# Fitting a minibinder to an NTP pyrophosphohydrolase

A phenylalanine sits on a strand of this target, beside helices lined with leucines and acidic residues. The protein comes from Alcaligenaceae and belongs to the NTP pyrophosphohydrolases, which include oxidative damage repair enzymes. Our 76-residue binder meets it with three helices and a short strand.

Target: MAAAGGDRLGAIERAATRPLGLLTFAVHLNAWTPDNELWIARRALTKGTDPGMWDTLVGGLSGSCETLEDSLLRECGEEAGLDPPDLSCRSPLRTILRFQRQLAGEGMQVEDILVSTCVLAADAHPENRDGEVMEIRHVPVATALAMLDAGEFTDEAAAVILEDMLYRAGGGLP

Starting binder: NRRSALLFRVLAFFADEADKSSDKFSPSNDGNPIYVAPSLARRAPRLAPRAEPDSEVARILILLLRVLRRQRRRRR

Every structure here, and every verdict on whether binding rises, falls or holds, is computed rather than measured. Binder residues go by position, while names such as F99, that phenylalanine, always belong to the target.

## Variant 1

We begin in helix 3, with E to I at position 56 and L to S at position 64. The original residues rest on L145 and L162, respectively.

The variant's affinity is estimated to be far lower than the starting design's, and no reliable complex emerges. Serine may be too small and polar to cover L162, though either mutation could be responsible.

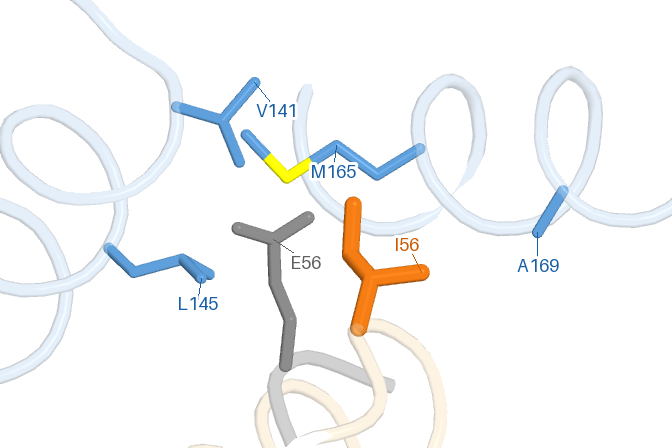
E to I at position 56 near V141, L145, M165 and A169, with the old side chain gray, the new one orange and target residues blue. In every panel, a dashed line is a polar contact in that particular model; the text goes by what most predictions agree on, which may be fewer bonds.

## Variant 2

Next come P to M at position 33, L to F at position 47 and I to L at position 60. The proline's backbone bonds to Q100, the leucine touches L166 and A169, and the isoleucine covers L162, M165 and L166.

Judged against the starting design, the predicted hold is looser. Methionine adds packing on Q100, but phenylalanine moves to G170, position 60 loses L162, and position 25 leaves T95 and R98. These scattered losses may add up.

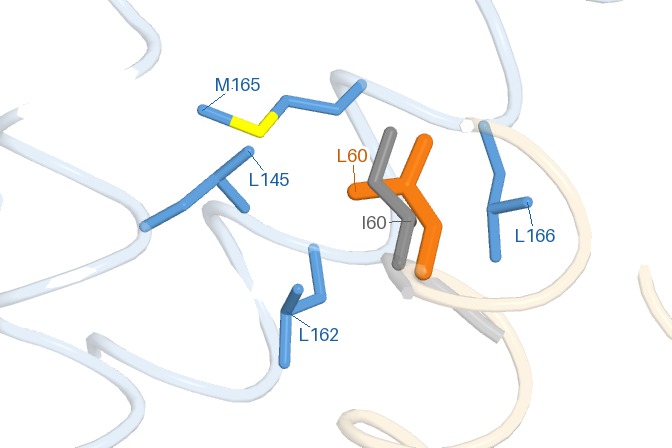
I to L at position 60, with L145, L162, M165 and L166.

## Variant 3

This variant makes I to Y at position 34, a strand residue lying on F99, and A to I at position 37, whose backbone bonds to I96.

The modelled complex seems about as tightly bound, so the starting design stays. Tyrosine only grazes R98 and F99, and isoleucine trades the backbone bond for packing on L97, which may offset the losses.

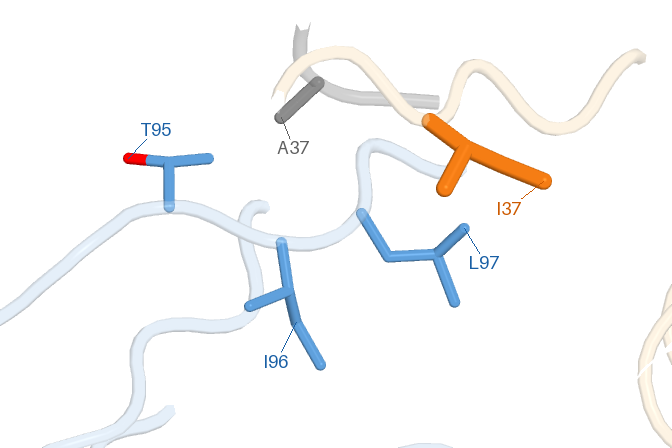
A to I at position 37, with T95, I96 and L97.

## Variant 4

A to K at position 37 changes that same partner of I96, while R to H at position 59 replaces a side chain lying along L145.

Affinity is estimated to fall far below the starting design's, and the binder finds no dependable placement. A charged lysine may suit the strand's greasy residues poorly, but histidine's role cannot be separated out.

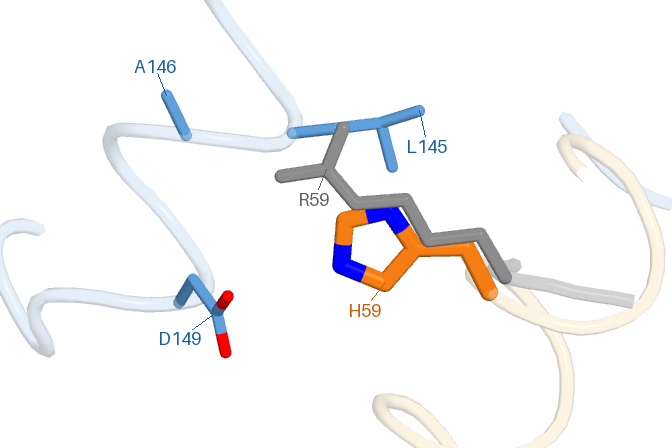
R to H at position 59, with L145, A146 and D149.

## Variant 5

Both mutations sit in the binder's strand: I to V at position 34, over F99, and Y to F at position 35, which pairs with R98 and touches Q100.

The predicted hold is looser than the starting design's. The binder shifts, putting valine on T95 and phenylalanine on L97. The R98 backbone bond survives, but position 33 loses its bond to Q100, suggesting that even conservative swaps can disturb strand pairing.

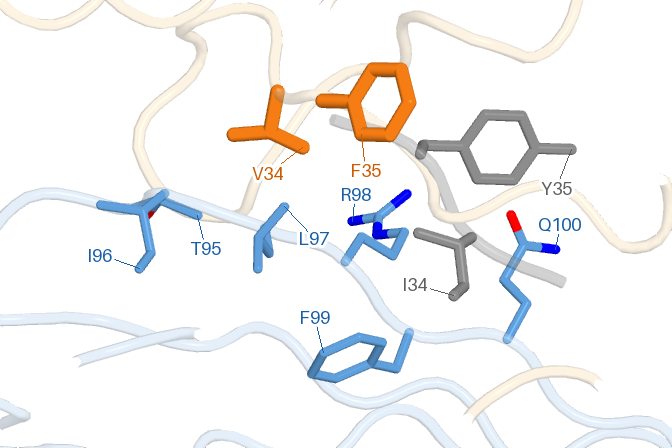
Y to F at position 35 and I to V at position 34, with the target strand from T95 to Q100.

## Variant 6

Here we have S to I at position 28, P to G at position 33 and Q to L at position 71. Serine brushes Q100, proline bonds to its backbone, and glutamine rests on F99 and D155.

The modelled complex seems more tightly bound, and this becomes the current lead. Isoleucine makes no lasting contact, glycine keeps the backbone bond, and leucine keeps both partners. Positions 32 and 50 gain bonds to Q102 and A169, and position 75 reaches F99. Leucine plausibly suits the aromatic ring better, though the mutations share the credit.

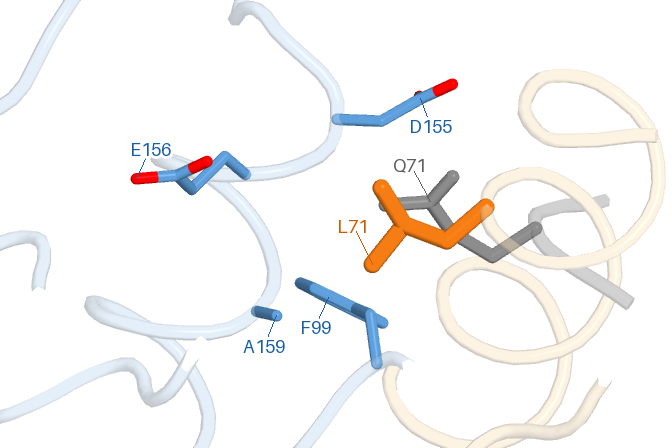
Q to L at position 71, with F99, D155, E156 and A159.

## Variant 7

L to G at position 40 removes helix 2's side chain against E163, and L to K at position 71 alters the contact with F99 and D155.

Estimated affinity is far lower than the current lead's, with no trustworthy complex to inspect. Glycine may destabilize the helix, and lysine may place a charge where F99 favors hydrocarbon.

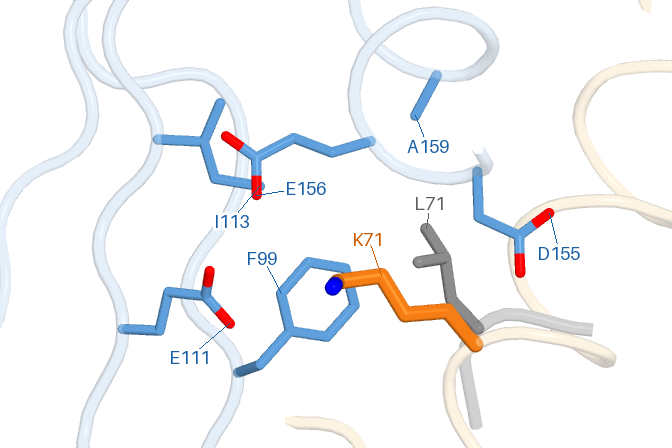
L to K at position 71, with F99, E111, I113, D155, E156 and A159.

## Variant 8

Two helix 3 leucines change: L to Y at position 61, against L166, and L to I at position 68, against L97.

Beside the current lead, the predicted hold is looser. Tyrosine still meets L166, but isoleucine scarcely reaches L97. Leucine's shape may matter here as much as its greasiness.

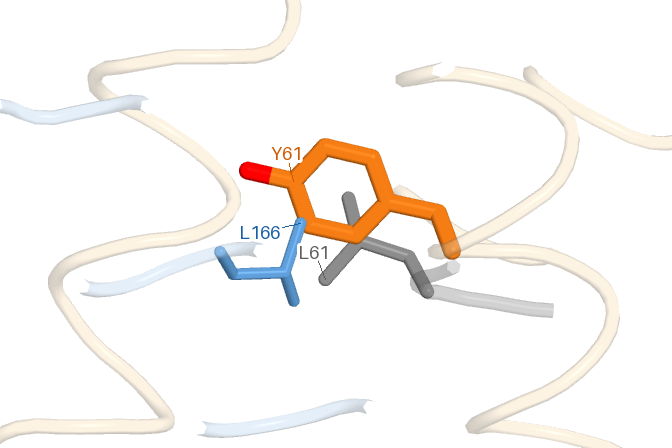
L to Y at position 61, with L166.

## Variant 9

This pair is R to Y at position 46, which bonds to the P174 backbone, and V to H at position 67, which nestles against D155, A158 and A159.

The modelled complex seems more loosely bound than the current lead. Tyrosine just skims G170. Histidine hydrogen-bonds to L148 and D155 but gives up A159, and position 75 leaves F99. New polar bonds apparently do not repay the lost contacts.

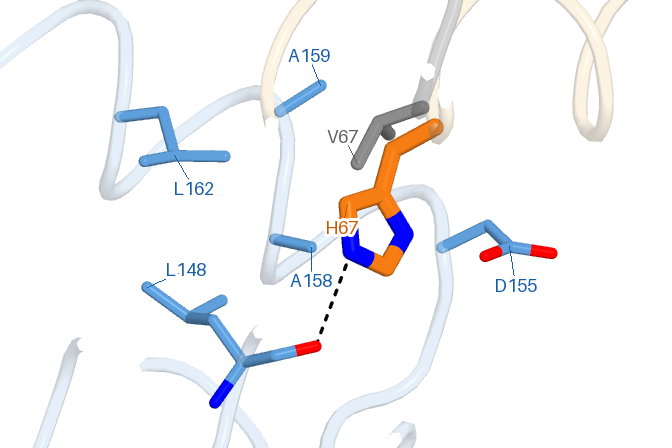
V to H at position 67, with L148, D155, A158, A159 and L162.

## Variant 10

N to E at position 29 changes a loop residue with no stable contact. L to F at position 47 revisits the partner of L166 and A169.

Affinity is estimated to be close to that of the current lead, which stays. Glutamate brushes Q100, and phenylalanine keeps both contacts while adding G170. The ring seems tolerated, so it probably does not explain variant 2 alone.

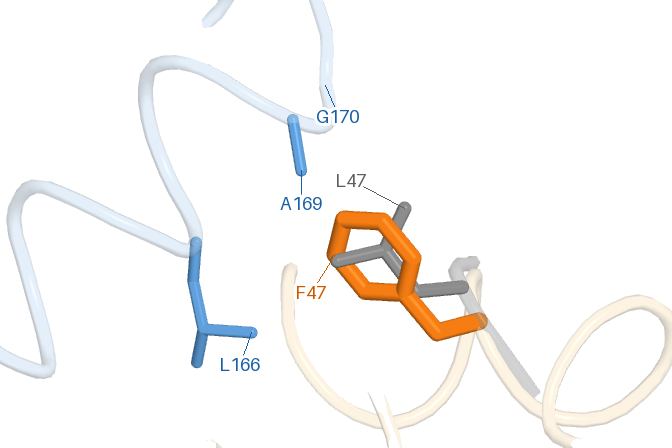
L to F at position 47, with L166, A169 and G170.

## Variant 11

L to W at position 64 enlarges the residue on L162, and L to Q at position 71 restores the original partner of F99 and D155.

The predicted hold is looser than the current lead's. Glutamine keeps those partners and tryptophan spreads across A159, L162, E163 and L166, yet the arginine at position 43 loses its E163 salt bridge. The big ring may crowd it out, and the reversion may cost something too.

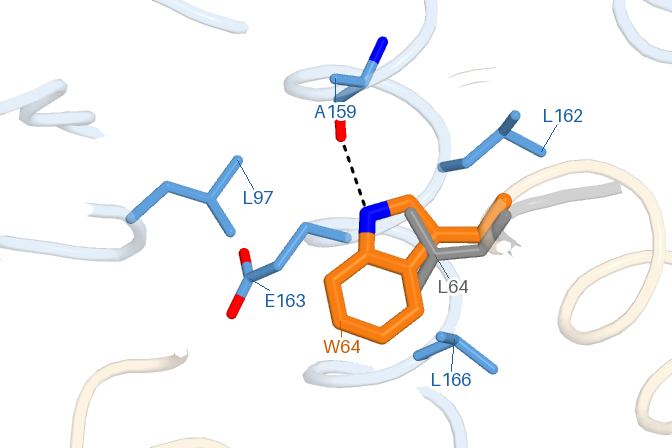
L to W at position 64, with L97, A159, L162, E163 and L166.

## Variant 12

Two arginines change: R to M at position 46, bonded to P174, and R to Y at position 59, lying on L145.

The modelled complex seems more loosely bound than the current lead. Tyrosine keeps L145 and hydrogen-bonds to D149, while methionine drifts free and position 50 loses its A169 bond. Removing positive charge near the acidic D149 may contribute.

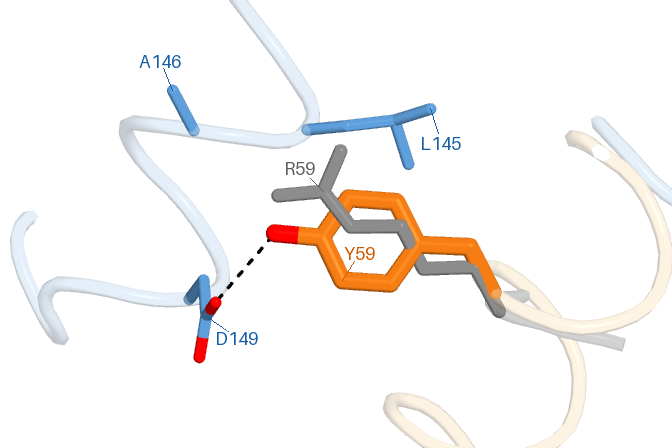
R to Y at position 59, with L145, A146 and D149.

## Variant 13

A to V at position 37 enlarges the residue paired with I96. R to N at position 74 shortens one that only brushes D155 in the current lead.

Estimated affinity is lower than the current lead's. Valine retains the backbone bond and adds T95 and L97, asparagine still brushes D155, and position 47 loses A169. These contacts offer no clear explanation.

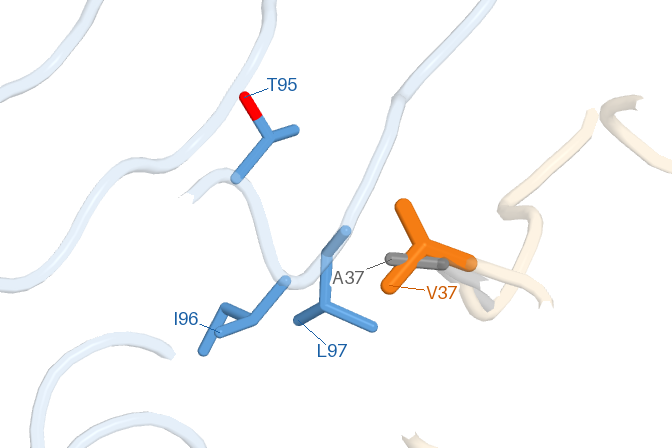
A to V at position 37, with T95, I96 and L97.

## Variant 14

Two side chains shrink: V to A at position 10, with no lasting target contact, and I to A at position 60, on L162, M165 and L166.

The predicted hold is firmer, making this the current lead. Position 10 stays clear of the target, position 60 touches only L166, and position 66 regains a bond to the D149 backbone. A smaller residue may let helix 3 settle better, although position 10 could act through the binder's own fold.

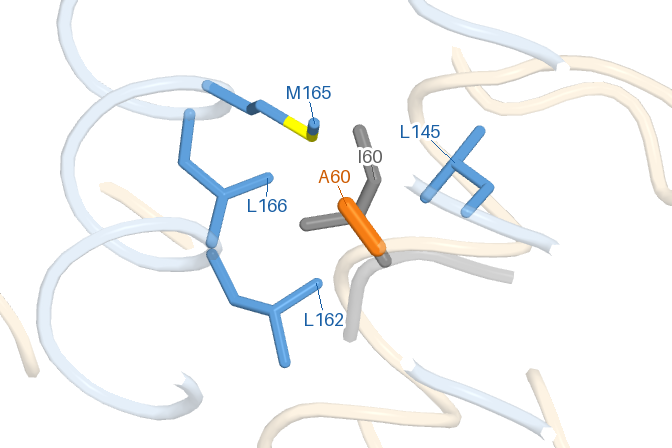
I to A at position 60, with L145, L162, M165 and L166.

## Variant 15

Helix 3 takes E to L at position 56, V to N at position 57 and R to M at position 59. Glutamate touches V141 and L145, valine grazes L166 and A169, and arginine lies on L145 while forming a salt bridge with D149.

The modelled complex seems more loosely bound than the current lead. Leucine and methionine touch L145, and asparagine meets L166. The bridge to D149 disappears, as does position 43's bridge to E163, a plausible source of the drop.

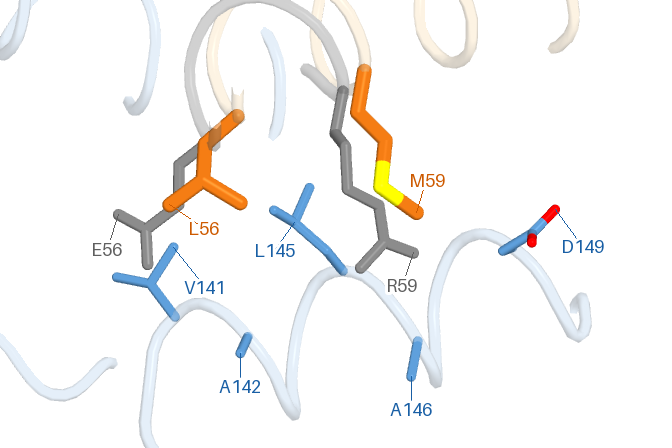
E to L at position 56 and R to M at position 59, with V141, A142, L145, A146 and D149.

## Variant 16

Two aromatics change: F to E at position 25, which rests on T95 and R98, and Y to N at position 35, which pairs with R98 and covers it and Q100.

Affinity is estimated to be lower than the current lead's. Glutamate forms a salt bridge with R8 and asparagine keeps the backbone bond, but neither packs on the strand. The rings probably supply coverage that small polar groups cannot.

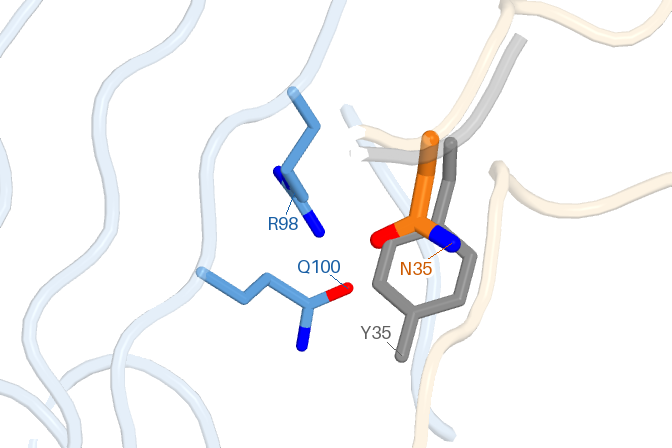
Y to N at position 35, with R98 and Q100.

## Variant 17

In helix 2, R to M at position 46 and R to F at position 50 replace side chains bonded to the backbones of P174 and A169.

The predicted hold is about as firm as that of the current lead, which is retained. Neither newcomer keeps a stable contact. Those peripheral bonds seem dispensable, which points toward position 59 as the likelier trouble in variant 12.

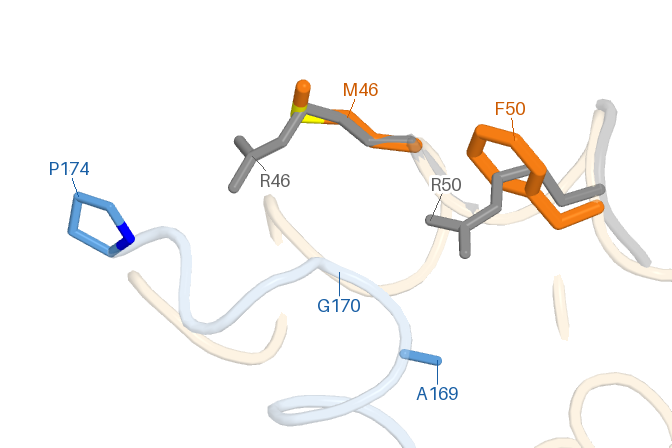
R to F at position 50 and R to M at position 46, with A169, G170 and P174.

## Variant 18

P to K at position 27 changes a loop residue bonded through its backbone to Q100. R to Y at position 75 replaces a side chain that touches F99 but sits near the like-charged R101.

The modelled complex seems more tightly bound, and this becomes the current lead. Lysine only grazes R98, while position 29 now bonds to Q100. Tyrosine lies across F99, Q100 and R101, plausibly adding packing while easing repulsion, though its effect is not isolated.

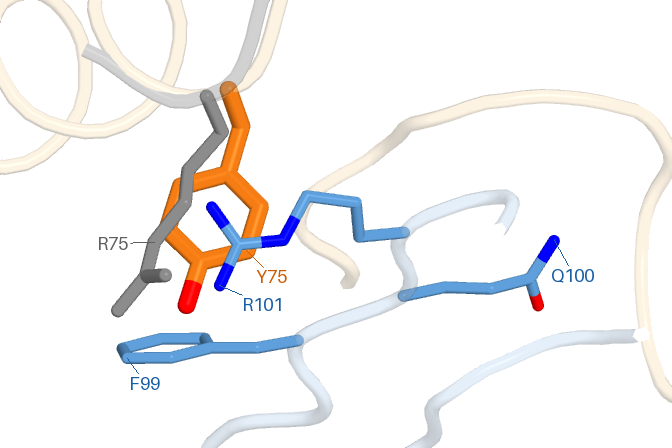
R to Y at position 75, with F99, Q100 and R101.

## What this target wants

The best design combines the mutations of variants 6, 14 and 18. Its modelled interface is confident, and its predicted binding is far stronger than the starting design's.

Final binder: NRRSALLFRALAFFADEADKSSDKFSKINDGNGIYVAPSLARRAPRLAPRAEPDSEVARALILLLRVLRRLRRRYR

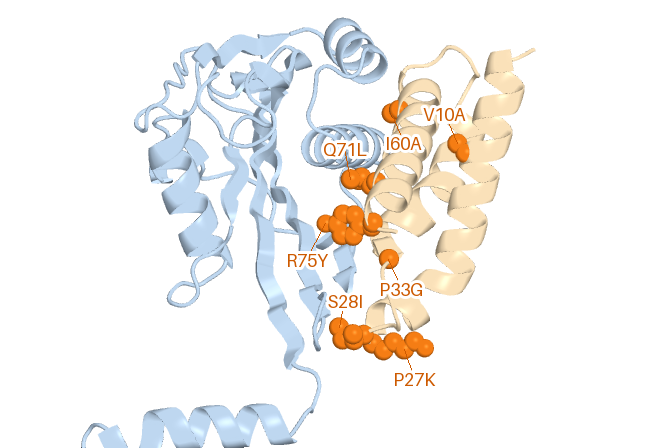
The final complex, with the target pale blue, the binder pale orange and side chains that differ from the start as orange spheres.

The predictions favor a binder strand whose backbone pairs with Q100, R98 and I96 through positions 33, 35 and 37. Aromatics at positions 25 and 35 cover this strand, while isoleucine at position 34, leucine at position 71 and tyrosine at position 75 gather around F99.

On the helical side, they favor modest nonpolar residues: alanine at position 60, valine at position 67 and leucines at positions 40, 61, 63, 64 and 68. Arginines at positions 43, 59, 66, 70 and 74 complement the acidic E163, D149 and D155, whereas those at positions 46 and 50 look optional.

Since mutations always came in groups, these preferences are inferences. The predictions argue against a tiny polar or very bulky residue at position 64, lysine at position 37 or 71, replacing the arginine at position 59, and extra contacts gained at the expense of the E163 salt bridge.